# Tuning a nanobody against an anti-sigma factor antagonist

The starting design is a 119-residue nanobody that sits across a mostly helical face of an anti-sigma factor antagonist from *Streptomyces*. All structures and binding outcomes here come from computational prediction, not measurement.

Target sequence: MKSFTVTVEQQPGLTLITVAGELDLQTLPAVEDATVVVPLGGKVLHVELSGVPFMDSSGLNLLLRLRRRMRQEAGHLVVSGLQEQPAGLLRLTGTYELLTAADSVGVTSPVGRRSPSRV

Starting nanobody: QVQLAETGGGLVQPGGARTLSCAASESISSFQAMGWYRQAPGKPRELVAEIFPLGLAWYGDSLKGRFTISRDNAANTVNLQMNNLAPEDTALYYCNAIKLVSGPLREYWGQGTQVTVSS

The predicted pose of the binder on its target:
Amino acid sequence: MKSFTVTVEQQPGLTLITVAGELDLQTLPAVEDATVVVPLGGKVLHVELSGVPFMDSSGLNLLLRLRRRMRQEAGHLVVSGLQEQPAGLLRLTGTYELLTAADSVGVTSPVGRRSPSRV
Amino acid sequence: QVQLAETGGGLVQPGGARTLSCAASESISSFQAMGWYRQAPGKPRELVAEIFPLGLAWYGDSLKGRFTISRDNAANTVNLQMNNLAPEDTALYYCNAIKLVSGPLREYWGQGTQVTVSS
């Protein structure tokens, strides 16, 4: 078995998950387990991927699920350390800007339409 | 300045089908994500489906494979095909779009369209 590690460091307002090894269907459950009890509500989930040289579509889907979860809880996902192959996957699917740009803080422009409720 | 307009709601019998459409005031190719959310009375808003620029789609867990999101570039709409509708699908359905604007991601919402499934 190739080495795969996930470490979790929690601080007030920040959870850091550091992943090392290949992120695929076989290794993805270890990351999911690490995210099960992430404190939410305006908190940052930081997923650090500098140890990840390869990621497949299941890894991408995990990042998208985490982003949605953080948005639902009024928090933020930060993804860092994307190596060339994982970054290329995000670009190939059109998700790079979505996953790497800073989220707005929920402020709508003055000319914006009615906001149904805060997300 | 982004405006989203939903159509296709209304009354439907159990087991019936509906297609919701979301027209955007800008090209739908300019958004980093578009999607559909719904909110039933007294419940939190939940994701129904999300679609990304190159066609990757993601669905909320509660749909049981009954809904399909798609893009119609010619009509400049994002559509939600809903099949085998049940009373628990009764909700106000909102279109959502996410756009990268001068650095941060901005989120836009339509006014919503009501789908009511008679019990």

Numbering runs sequentially along each chain, without an antibody scheme.

The nanobody's three binding loops converge on target L98, through Q32 and A33 in CDR1, F52 in CDR2, and I98 and L105 in CDR3. Nearby, its P53 and L54 cover the target's L92–G94 stretch. Binder L47 and W58 lean against target R68, and salt bridges join binder E50 to target R68 and binder E107 to target R71.

Each candidate changes the nanobody, building on the running best and being compared with it.

## E107D

Binder E107, in CDR3, pairs with target R71. Shortening it to aspartate is expected to help, and the change is kept. The salt bridge survives, so the benefit may come from holding the same charge on a less flexible side chain.

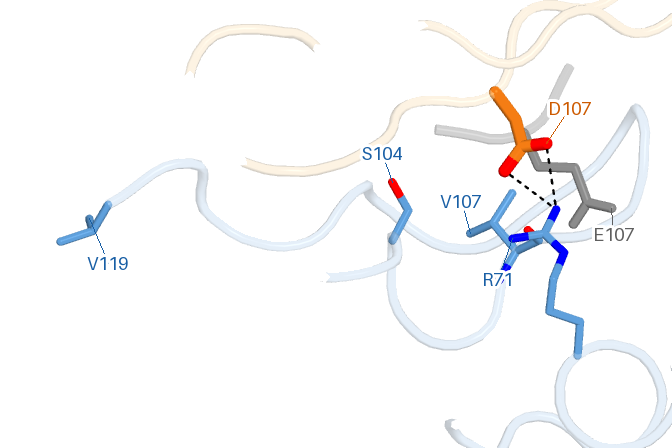
E107D near target R71 and S104, with the old side chain gray, the new one orange and target residues blue. These views use one predicted model apiece and draw its polar contacts as dashes; the discussion ignores those that don't recur across predictions.

## P53L

Leucine replaces the CDR2 proline that rests against target G94. This candidate is inferior by the score, so proline stays. Leucine still meets G94, and binder W58 gains contact with target R65; neither observation explains the setback.

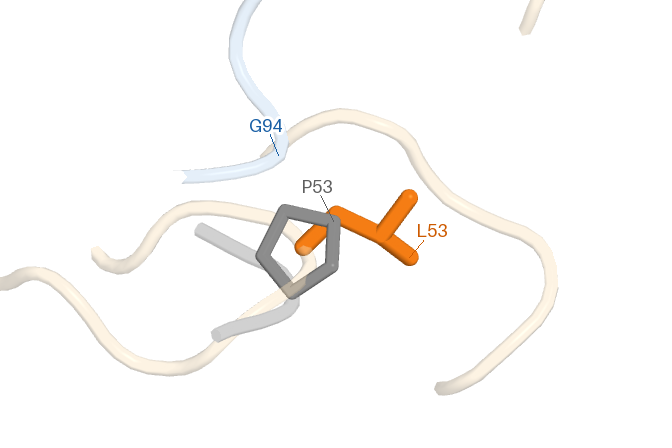
P53L beside target G94.

## L54I

Next door, L54 touches target T93 and G94. Swapping it for isoleucine is expected to hurt, and the change is dropped. I54 reaches only T93, perhaps because branching close to the backbone fits this spot poorly.

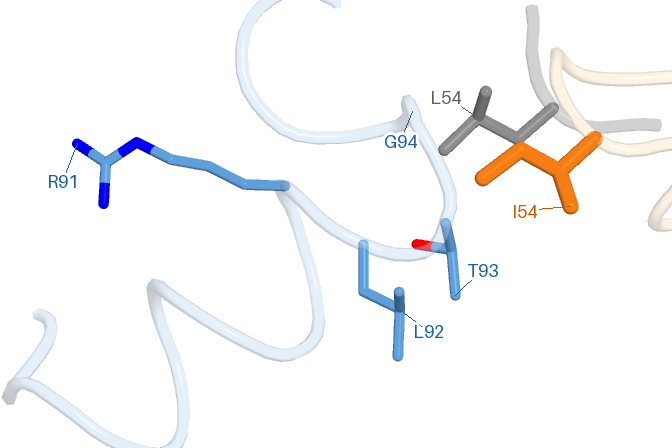
L54I alongside target R91 through G94.

## R106S

In CDR3, R106 only grazes target S104 and P116. With serine there, the score is about level and the running best stands. The new residue brushes target S104 and V107, suggesting that neither side chain contributes much.

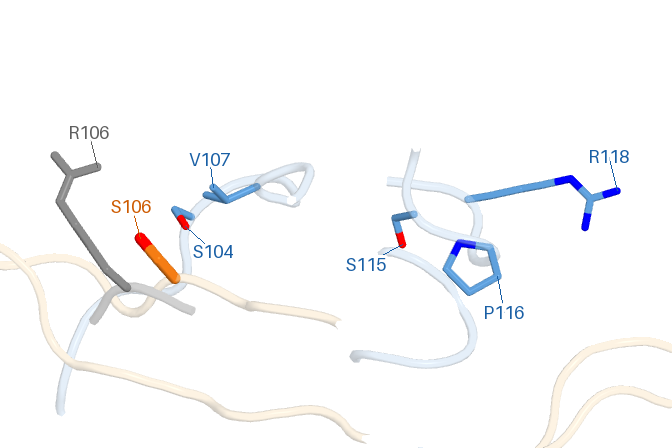
R106S with target S104, V107 and P116.

## L105S

Binder L105 lies against target L98 and A101, while its backbone hydrogen-bonds to target A102 and S104. A serine here is far inferior by the score and is discarded.

The nanobody repositions, with S105 hydrogen-bonding to target R71 and D103, and binder W58 reaching target N61. The new polar contacts apparently cannot replace leucine's cover of a hydrophobic patch.

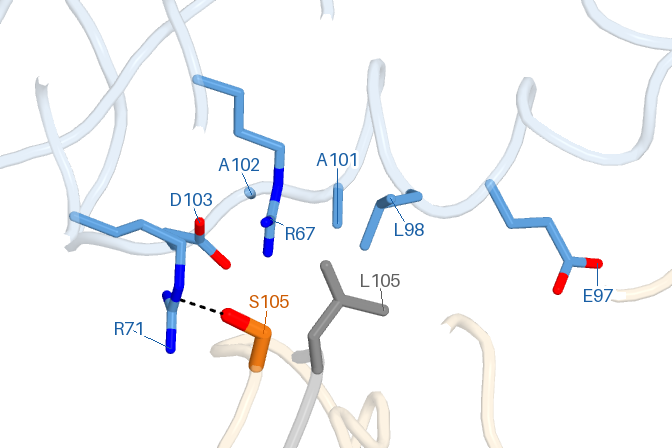
L105S amid target R71, L98, A101 and D103.

## I98L

The nanobody's I98, which contacts the target's L98, becomes leucine. This is expected to hurt badly, so isoleucine remains.

The leucine merely skims target R67, R71 and L98, and binder L105 loses its backbone hydrogen bond to target A102. The two side chains are similarly greasy, making shape the likely problem.

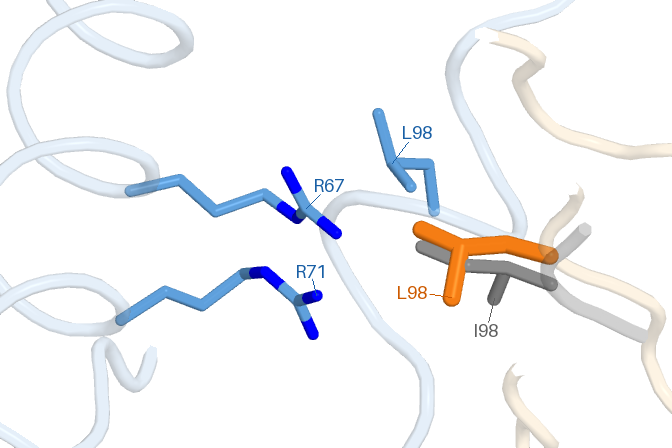
I98L facing target R67, R71 and L98.

## L105Y

Tyrosine takes over from the CDR3 leucine covering target L98 and A101. By the score, the result is far inferior, and leucine is retained. The nanobody can no longer be placed reliably, so there are no contacts to interpret, though the ring may simply be too bulky.

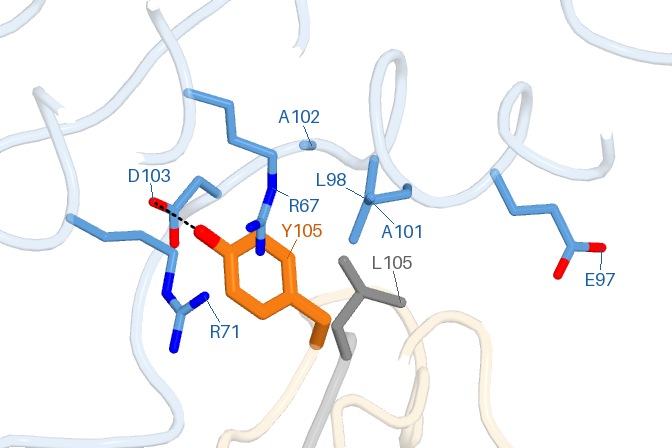
L105Y with target R71, L98 and A101.

## I98E

Glutamate brings a negative charge to the spot where binder I98 touches target L98. The candidate is superior by the score and becomes the running best.

In an adjusted pose, E98 lies along target R71 and forms salt bridges with both it and target R67. Pairing with those positive charges plausibly outweighs the loss of the backbone bond between binder L105 and target A102.

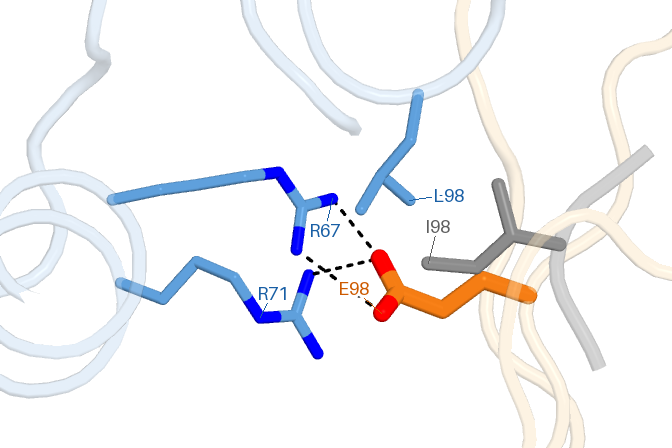
I98E with target R67, R71 and L98.

## F52Y/P53L/L54F/P104H

In CDR2, F52 contacts target L64, T95 and L98, P53 now just brushes target G94, and L54 meets target T93 and G94. P104, in CDR3, has no consistent partner. Changing all four is expected to help, and the set is carried forward.

As the nanobody resettles, Y52 keeps the old ring's contacts and adds a hydrogen bond to target R68. L53 rests on target G94, F54 spans target L92 through G94, and H104 reaches target D103. Binder A33 gains contact with target L98, while binder E50 loses its salt bridge to target R68.

Broader coverage may explain the gain, but no single change can take credit. P53L was unfavorable alone, and could be either useful here or offset by its companions.

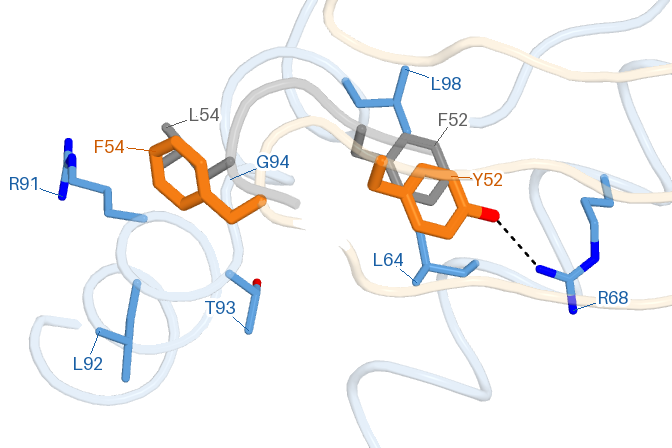
F52Y and L54F near target L64, R68, L92 through G94, and L98.

## W58Y

CDR2's W58, lying against target R68, gives way to tyrosine. The score rates this far inferior, and tryptophan stays.

Y58 touches target R65 and R68, but the nanobody moves and its Q32 parts from target E97. Tryptophan's broad ring may be a better platform for arginine's flat, charged end.

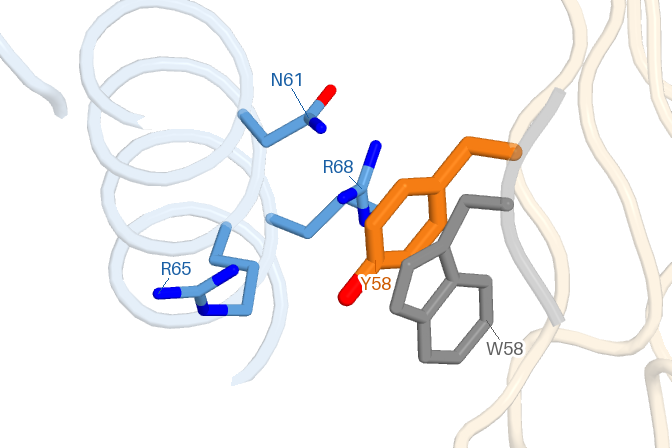
W58Y beside target N61, R65 and R68.

## L100R

Arginine replaces L100, a CDR3 residue resting on target E97. It is expected to make little difference and is not adopted.

With the binder repositioned, R100 forms a salt bridge to target E97, hydrogen-bonds to that residue's backbone and to target T100, and touches target A101. The cost of ordering a long side chain and stripping away its water may cancel these gains.

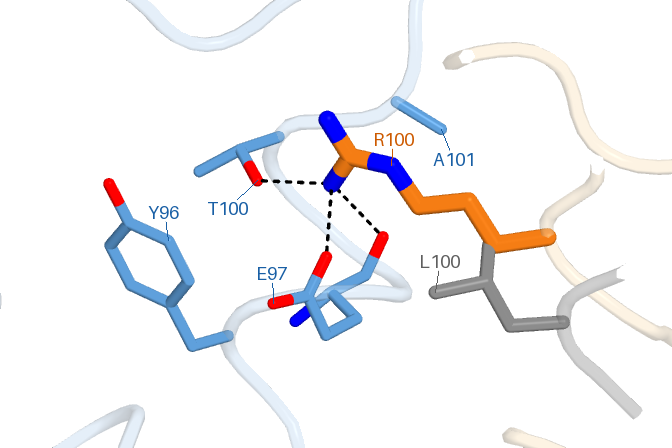
L100R near target E97, T100 and A101.

## E98Y

Binder E98, bridging target R67 and R71, becomes tyrosine. This is expected to hurt considerably, so glutamate is kept.

Y98 touches and hydrogen-bonds to target R71, and binder L105 gains backbone bonds to target A102 and S104. The salt bridges are gone, however, and a large ring probably suits this space poorly.

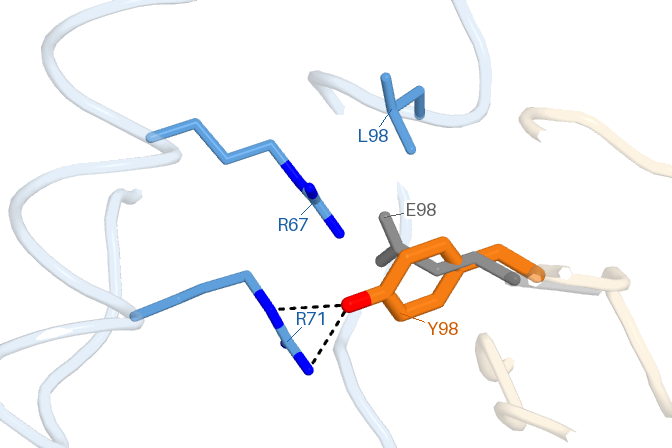
E98Y facing target R67, R71 and L98.

## A33G/Y52H/F54I/D107R

These changes span all three loops. Binder A33 touches target L98, Y52 engages target L64, R68, T95 and L98, F54 covers target L92 through G94, and D107 pairs with target R71. The combination proves far inferior by the score and is rejected.

No dependable binding arrangement emerges. Reduced hydrophobic contact and a positive charge facing target R71 are both plausible causes, but their effects cannot be separated.

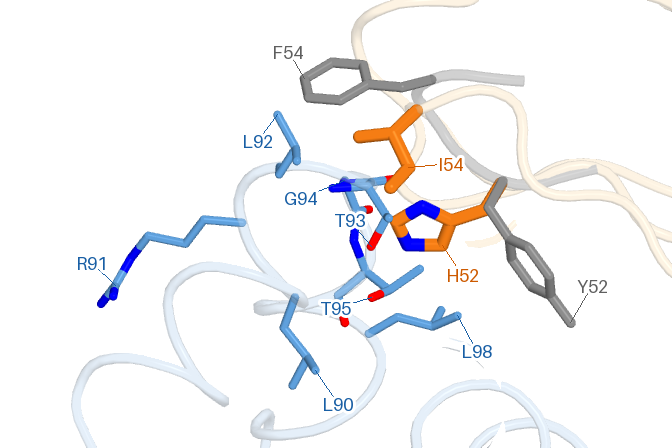
Y52H and F54I, laid onto the earlier design's pose, near target L90 through T95 and L98.

## W58H

Histidine stands in for the CDR2 tryptophan against target R68. It is expected to hurt greatly, and the running best is unchanged.

H58 hydrogen-bonds to target N61 and R68 and also touches target L64. Yet the nanobody is displaced: its Q32 leaves target E97 and L98, and its E98 no longer lies snugly along target R71. As with tyrosine, a smaller ring seems unable to hold the same arrangement.

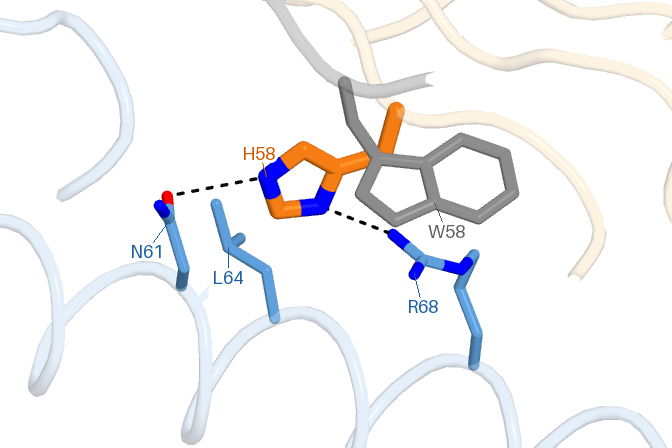
W58H with target N61, L64 and R68.

## G103E

G103, in CDR3, makes only glancing contact with target A101 and A102. Glutamate leaves the score essentially unchanged, so glycine remains. E103 forms a backbone hydrogen bond with target A102, but its side chain finds no partner, which may be why it adds so little.

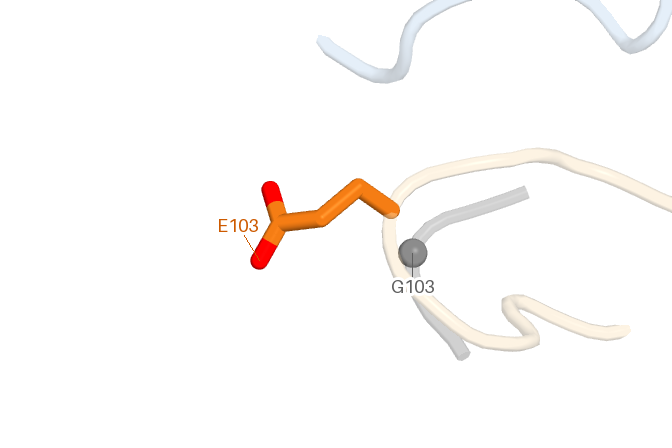
G103E, with no target residue close enough to draw.

## E98I

This change restores the original isoleucine where binder E98 pairs with target R67 and R71. The candidate roughly ties with the running best, which keeps its glutamate.

I98 returns to target L98, while binder Q32 loses touch with target E97. Glutamate's earlier advantage seems to depend on context, since CDR2 and position 104 have changed in the meantime.

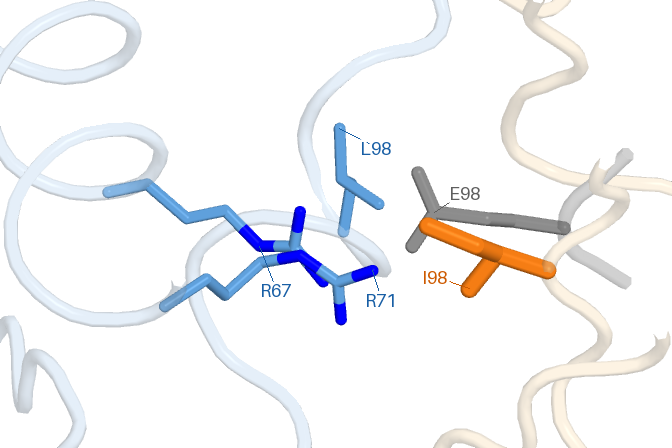
E98I beside target R67, R71 and L98.

## N96T/G103L/L105I/D107R

Within CDR3, N96 grazes target R71, G103 skims target A101 and A102, L105 covers target L98 and A101, and D107 pairs with target R71. Together, the replacements are inferior by the score, and none is kept.

In the altered pose, T96 has no lasting contact, L103 makes a backbone bond to target A102, and I105 retains leucine's partners. R107 puts a positive charge beside target R71, which also loses its close fit with binder E98. Repulsion is a reasonable suspect, though it is not tested alone.

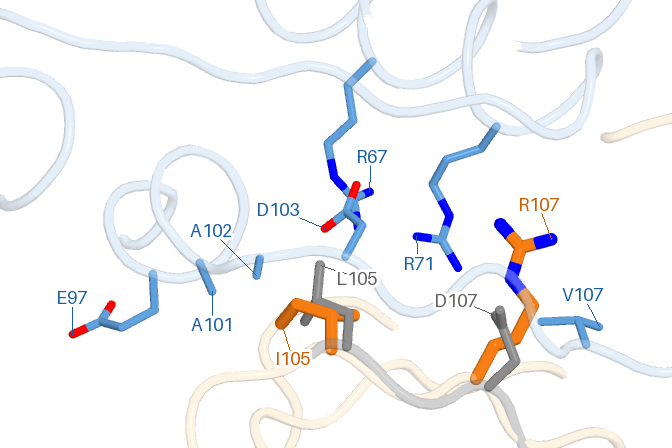
L105I and D107R near target R71 and A101, with the old binder laid onto the new pose.

## F54G

Glycine removes the CDR2 ring covering target L92, T93 and G94. This is expected to neither help nor hurt much, and phenylalanine stays.

G54 forms a backbone hydrogen bond with target T93, and binder E50 recovers its salt bridge to target R68. These may compensate for the missing ring.

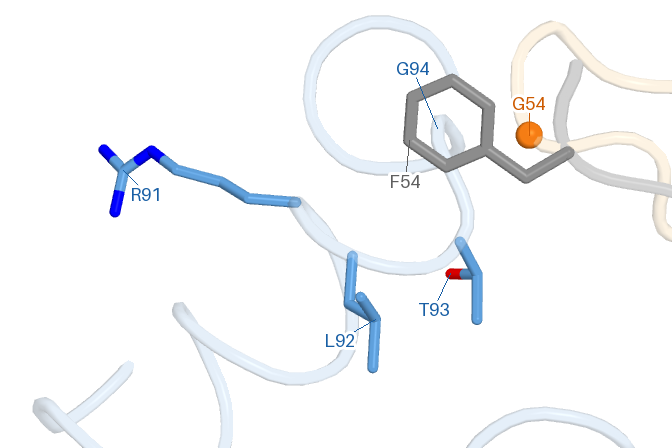
F54G alongside target R91 through G94.

## The final design: F52Y/P53L/L54F/I98E/P104H/E107D

The overall best is far superior to the start by the score, and its interface is predicted with confidence.

Final nanobody: QVQLAETGGGLVQPGGARTLSCAASESISSFQAMGWYRQAPGKPRELVAEIYLFGLAWYGDSLKGRFTISRDNAANTVNLQMNNLAPEDTALYYCNAEKLVSGHLRDYWGQGTQVTVSS

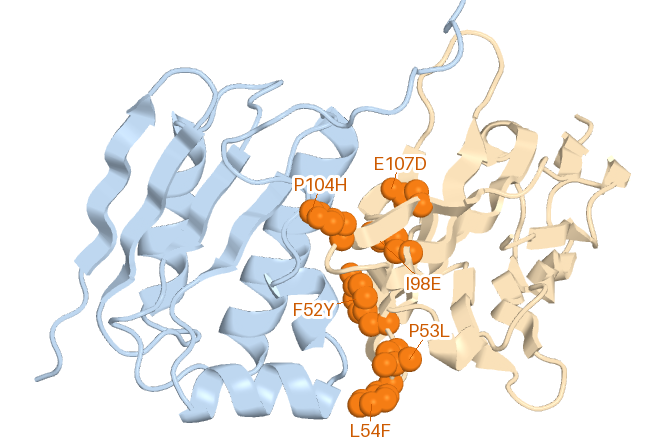
The final complex, with the target pale blue, the binder pale orange and side chains that differ from the start as orange spheres.

## What this target wants

The predictions favor well-fitted hydrophobic cover around target L98, with aromatic and acidic partners for the nearby arginines. The clearest preferences are for binder W58 against target R68 and binder L105 over target L98 and A101. Smaller rings at 58, and serine or tyrosine at 105, are expected to hurt badly.

Opposite target R71, aspartate is favored at binder position 107, and both combinations containing arginine there fare worse. Binder position 98 accepts glutamate for target R67 and R71, or isoleucine for target L98, but leucine and tyrosine are best avoided.

Binder Y52, L53, F54 and H104 are favored as a group, although glycine serves about as well at 54. Single changes at binder positions 100, 103 and 106 make little difference. Extra hydrogen bonds alone do not ensure better predicted binding, particularly when they come at the expense of W58 or L105.